The target was methionine--tRNA ligase: MTPITKSQSDANAGNGTAPQKAKVKLEDFLKLEIRVGKIIVAERVQGSDKLLRLEFDFGNEKRQILAGIAQNYTPESLVGKQMPVIVNLEPRKMRGLESQGMILAIDAANDCALLHPNKEVPNGSRVT

The starting antibody Fv, with heavy and light chains each numbered sequentially, was: VH: QVQLVQSGAEVKKPGSSVKVSCKASGGSINDYAFSWVRQAPGQGLEYLGEVIPIWDFLNYNKKFKGRVTITADKSTSTAYMELSSLRSEDTAVYYCAREPTIEKLNGDYPYYWGQGTMVTVSS VL: DVVMTQSPLSLPVTLGQPASISCRSSQSLLGLAGYMYLNWFQQRPGQSPRRLIYKALLRDSGVPDRFSGSGSGTDFTLKISRVEAEDVGVYYCMQDLKGPLTFGQGTKLEIK

None of these binders was made or assayed, so all structures and binding effects are predictions.

Light Y35R, in CDR-L1, was expected to come out ahead of the starting design if tested. The tyrosine had only grazed target E98, and the arginine sat near target K93, a like charge, which did not explain the gain. A new salt bridge between heavy E99 and target R95 may have contributed. This variant became the template, the best design so far and the base for further mutations.

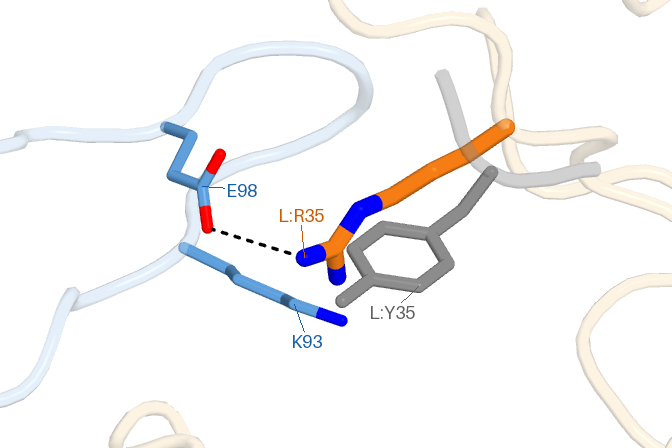
Light Y35R is shown near target K93 and E98, with the old side chain in gray, the new one in orange and target residues in blue. Only one of the repeated predictions is pictured each time, with dashes for its possible hydrogen bonds; only those that persist from model to model count as bonds in the text.

Light L101D, in CDR-L3, registered as a large predicted regression from the template. The leucine had rested against target R95. Aspartate might in principle pair with that arginine, but the variant could not be placed reliably on the target, which suggested that the leucine's nonpolar surface was worth more here than an opposite charge.

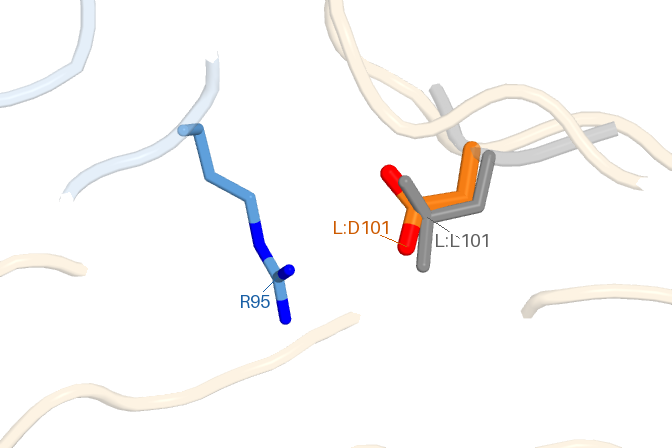
Light L101D is shown with target R95.

What heavy I54Y, in CDR-H2, did to predicted binding was improve it. The isoleucine had leaned on target R92, and the tyrosine kept that contact while also reaching target K6. Its broad ring probably offered more surface to these long side chains, enough to offset the loss of hydrogen bonds from heavy W55, L58 and E103 to target S48, G47 and P91, respectively. The mutation was carried forward.

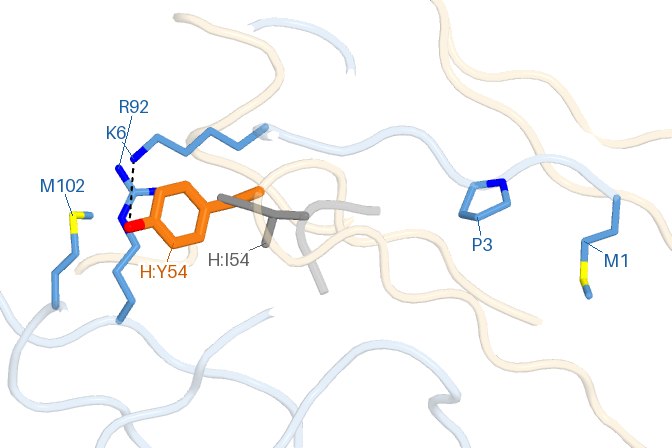
Heavy I54Y is shown with target P3, K6, R92 and M102.

Heavy Y54R combined with light D96N was expected to fall far behind the template in a test. Heavy Y54 had lain against target K6 and R92, while light D96, in CDR-L3, only skimmed target R95 and G96. No dependable bound structure emerged. An arginine beside two positive target residues may have been repelled, but the loss could not be assigned to either mutation, and neither was kept.

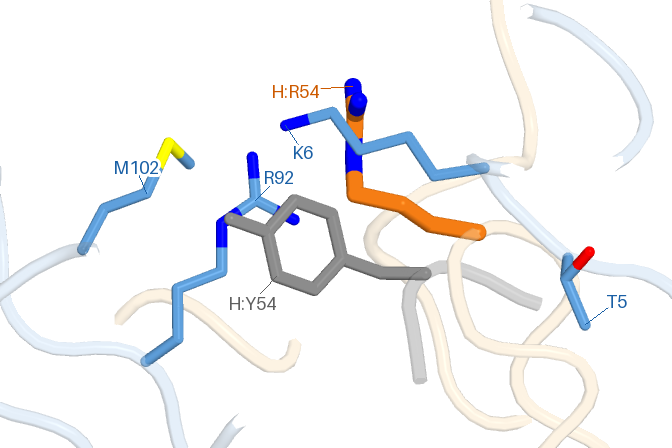
Heavy Y54R is shown near target T5, K6, R92 and M102, with the variant overlaid on the template's pose.

Heavy P100E with heavy Y109D, both in CDR-H3, counted as a predicted improvement on the template. The proline had made no consistent target contact, whereas the glutamate formed a backbone hydrogen bond with target K93. At heavy 109, a salt bridge to the same lysine replaced the tyrosine's packing and hydrogen bond. Heavy E99 lost its own bridge to target K93, while heavy E103 settled against target P91 and recovered their backbone bond. More negative charge around the lysine plausibly helped, although the share of each mutation was unknown. Both entered the template.

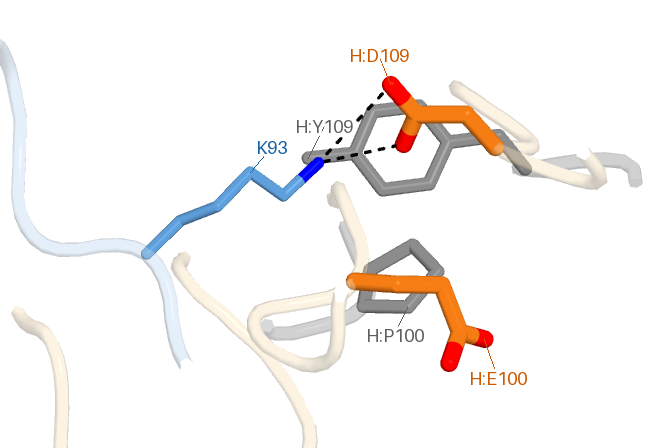
Heavy P100E and Y109D are shown with target K93.

The computed effect of heavy W55E, in CDR-H2, was to reduce binding sharply. The tryptophan had nestled among target L51, L66, R92, M94 and S99 and made a hydrogen bond to the backbone of target K93. With glutamate, the binding geometry was unresolved. A smaller, charged side chain was probably a poor match for this largely nonpolar patch.

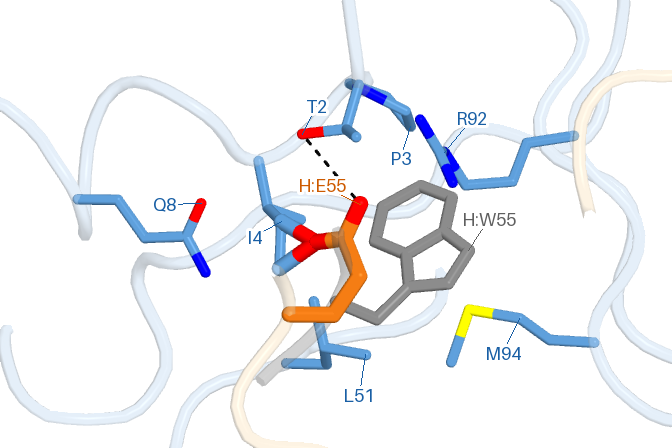
Heavy W55E is shown with target residues including L51, R92 and M94.

If tested, heavy W55Y was expected to trail the template. Tyrosine still met target L51, L66, R92 and M94, but gave up the contact with target S99 and the hydrogen bond to the target K93 backbone. Heavy F57 also came away from target S48. An aromatic ring seemed to preserve only part of what the tryptophan supplied.

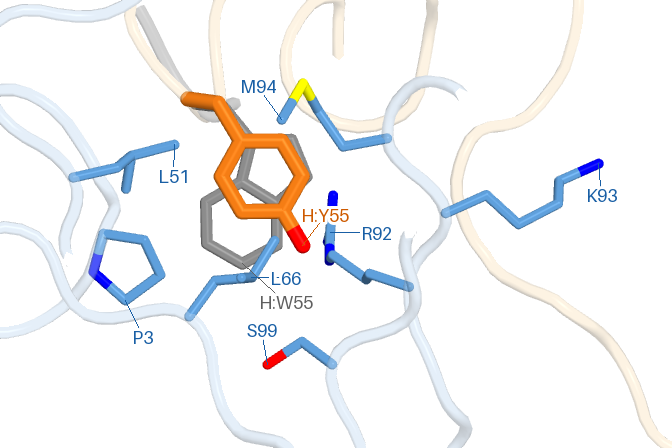
Heavy W55Y is shown among target L51, L66, R92, K93, M94 and S99.

Heavy W55F came in as a modelled regression from the template. Phenylalanine retained all of the tryptophan's packing partners but had no donor for the target K93 backbone. Heavy E100 also lost its hydrogen bond to target K93, and light R35 lost a salt bridge that it made with target E98 in this template. Both smaller rings thus lacked the indole's hydrogen bond, suggesting that it mattered alongside bulk. Tryptophan stayed.

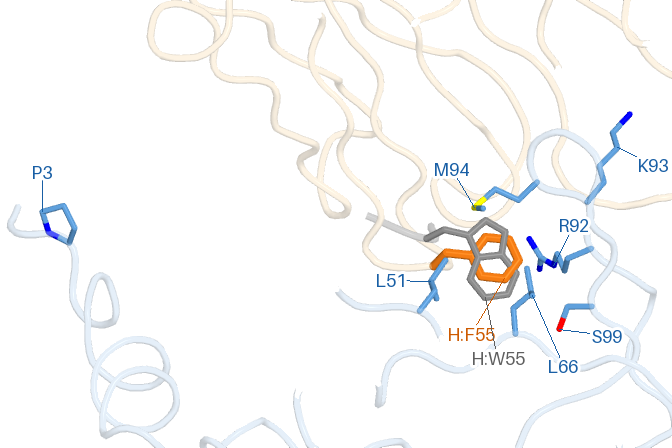
Heavy W55F is shown among target L51, L66, R92, K93, M94 and S99.

What the reversion heavy Y54I did to predicted binding was cut it substantially. In this template the tyrosine lay against target P3 and R92. Isoleucine reached only the arginine, and heavy N30 lost its backbone hydrogen bond to that residue. Tyrosine had now outranked isoleucine in two backgrounds, each time touching the target's N-terminal segment as well, so its reach was a likely advantage.

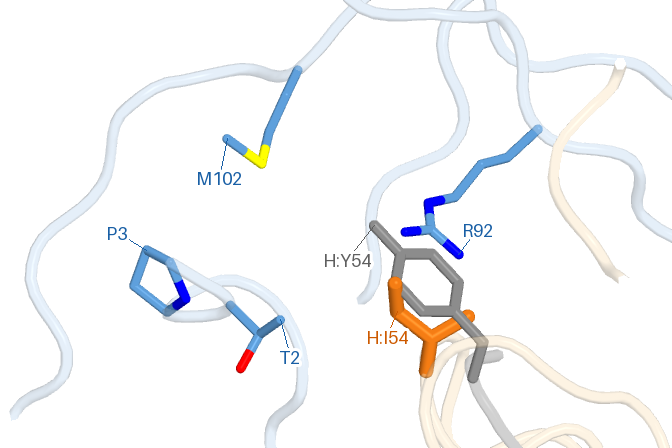
Heavy Y54I is shown with target T2, P3, R92 and M102.

Heavy F57L, in CDR-H2, was predicted to finish far behind the template if tested. The phenylalanine had spanned target G47 and S48, in a loop, and target M94, in a strand. Leucine kept only the serine contact, and heavy W55 lost both its hydrogen bond to target K93 and its contact with target S99. The ring appeared to cover the target while also helping to seat the tryptophan.

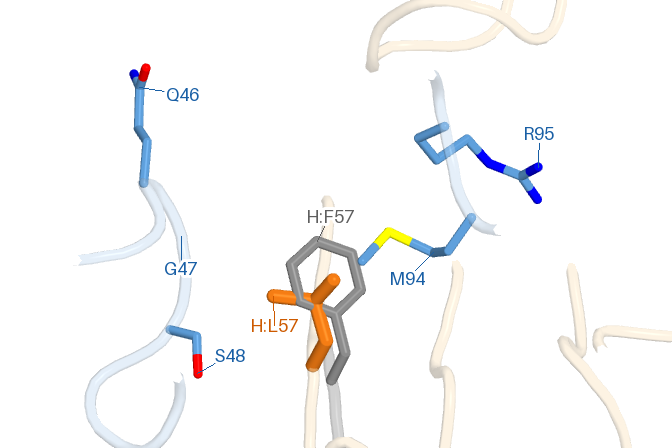
Heavy F57L is shown with target Q46, G47, S48, M94 and R95.

Heavy T101K, in CDR-H3, marked a steep computed decline from the template. The main-chain hydrogen bond with target K93 survived, and the new lysine lay against that residue, but the threonine's hydrogen bond to target R92 was gone. Light K55 also ended up near target K93. The likely cost was a lost polar contact together with extra positive charge beside an already positive strand.

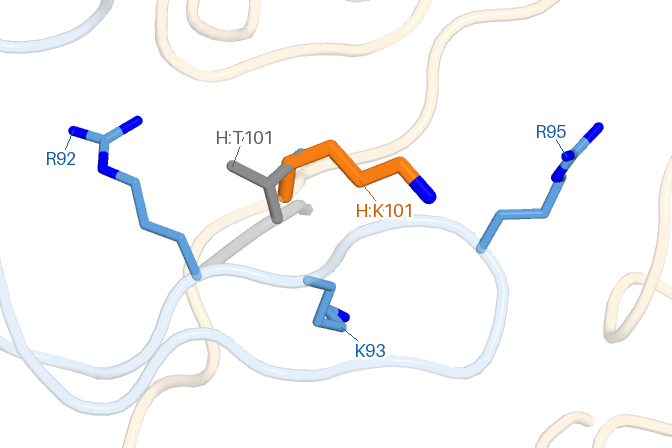
Heavy T101K is shown with target R92, K93 and R95.

The predicted effect of heavy D31G, in CDR-H1, was to weaken binding greatly. The aspartate had formed a salt bridge with target R92, which glycine scarcely reached. Heavy E99 regained its bridge to target K93, but that apparently did not make up for removing the arginine's charged partner.

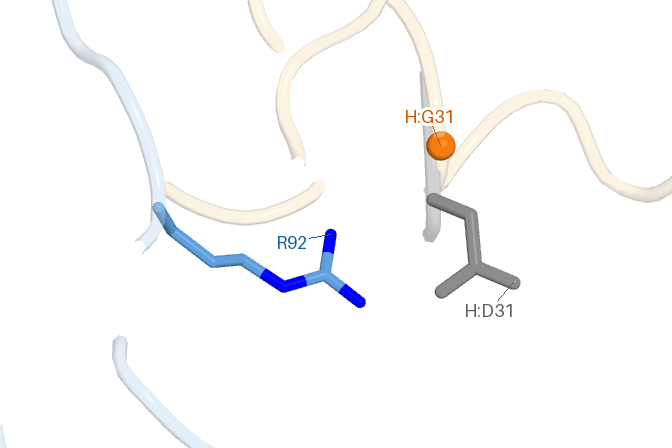
Heavy D31G is shown with target R92.

In a test, heavy I102W, in CDR-H3, was expected to land far below the template. Both side chains sat against target E90 and R92, and the contact lost was elsewhere, between heavy F57 and target S48. The larger ring may have disturbed the fit, but the contacts did not account for so large a drop.

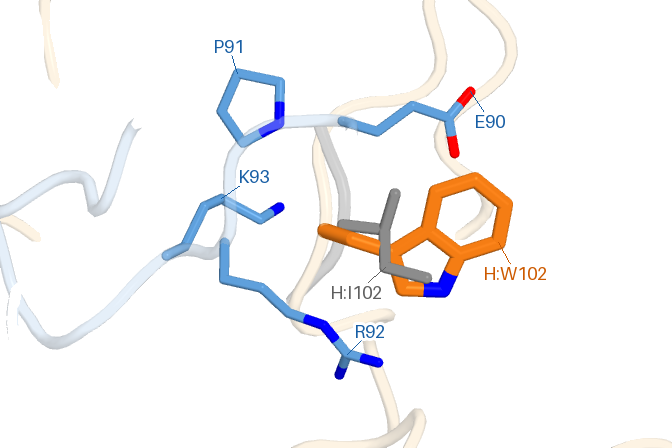
Heavy I102W is shown with target E90, P91, R92 and K93.

Heavy Y54E with heavy F57W amounted to a major predicted regression from the template. The glutamate gave up the tyrosine's contacts with target P3 and R92 and merely brushed target T2. The new tryptophan kept target G47 and S48, exchanged target M94 for R95, and hydrogen-bonded to the target Q46 backbone.

The binder shifted, gaining hydrogen bonds to target G47 and S48 and a salt bridge from heavy E99 to target K93. Meanwhile heavy W55 lost its contact with target L66 and its bond to target K93, and heavy N30 lost its bond to target R92. Closer engagement of the loop may have come at the expense of the strands, though the two mutations could not be judged separately.

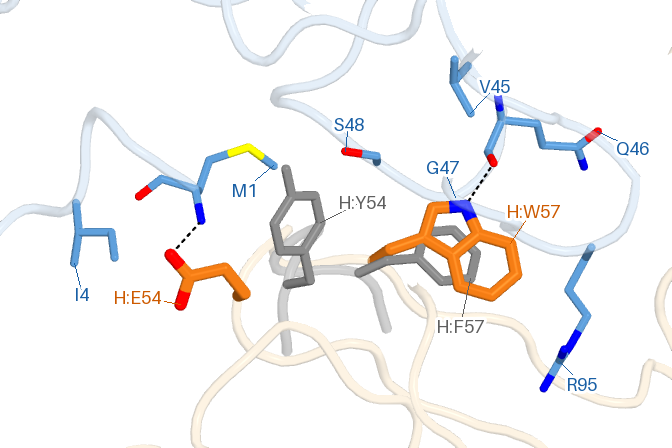
Heavy Y54E and F57W are shown with target residues including Q46, G47, S48 and R95.

What heavy D56L and heavy D109S together did to modelled binding was reduce it severely. Heavy D56, in CDR-H2, had formed a salt bridge with target K50, and heavy D109 another with target K93. Neither replacement carried a charge, and the variant yielded no trustworthy complex. Losing those pairings was a plausible cause, but their individual weights remained unknown. The template was retained.

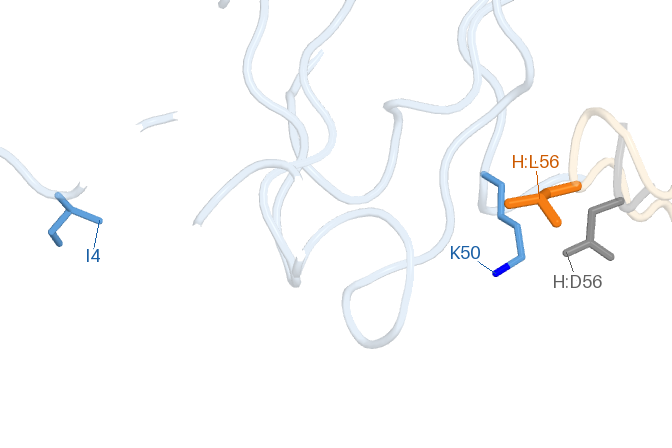
Heavy D56L is shown with target I4 and K50.

The best design overall carried light Y35R with heavy I54Y, P100E and Y109D. It was predicted to bind far better than the starting design, with moderate confidence in the modelled interface. Its sequence was: VH: QVQLVQSGAEVKKPGSSVKVSCKASGGSINDYAFSWVRQAPGQGLEYLGEVIPYWDFLNYNKKFKGRVTITADKSTSTAYMELSSLRSEDTAVYYCAREETIEKLNGDDPYYWGQGTMVTVSS VL: DVVMTQSPLSLPVTLGQPASISCRSSQSLLGLAGRMYLNWFQQRPGQSPRRLIYKALLRDSGVPDRFSGSGSGTDFTLKISRVEAEDVGVYYCMQDLKGPLTFGQGTKLEIK

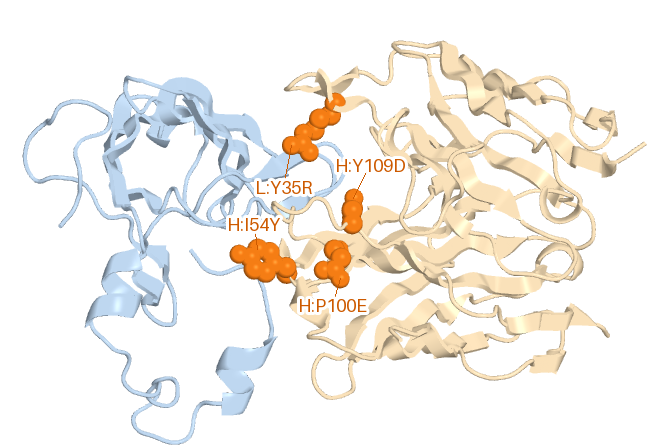
The whole final complex is shown with the target in pale blue, the binder in pale orange and the side chains that differ from the start as orange spheres.

The predictions favored a binder built around target P91 to R95, meeting the positive side chains with acids: heavy D31 for target R92, heavy D109 for target K93 and heavy E50 for target R95, plus heavy D56 for target K50 nearby. Heavy E100, T101 and E103 added backbone hydrogen bonds along this stretch, with the gain from heavy E100 and D109 established only as a pair. They also favored an aromatic CDR-H2, with tyrosine at heavy 54 against target R92, tryptophan at heavy 55 over target L51, L66 and M94, and phenylalanine at heavy 57 linking target G47 and S48 to M94. Arginine was preferred to tyrosine at light 35, and aliphatic side chains fared better than the replacements tried at heavy 102 and light 101.

The predictions weighed against shrinking the aromatics or replacing them with charged residues, removing the paired acids, and placing lysine at heavy 101 or tryptophan at heavy 102. Negative charge was no general remedy for this positive site: it was favored in CDR-H3 beside target K93, but costly where it displaced the packing of heavy W55 or light L101.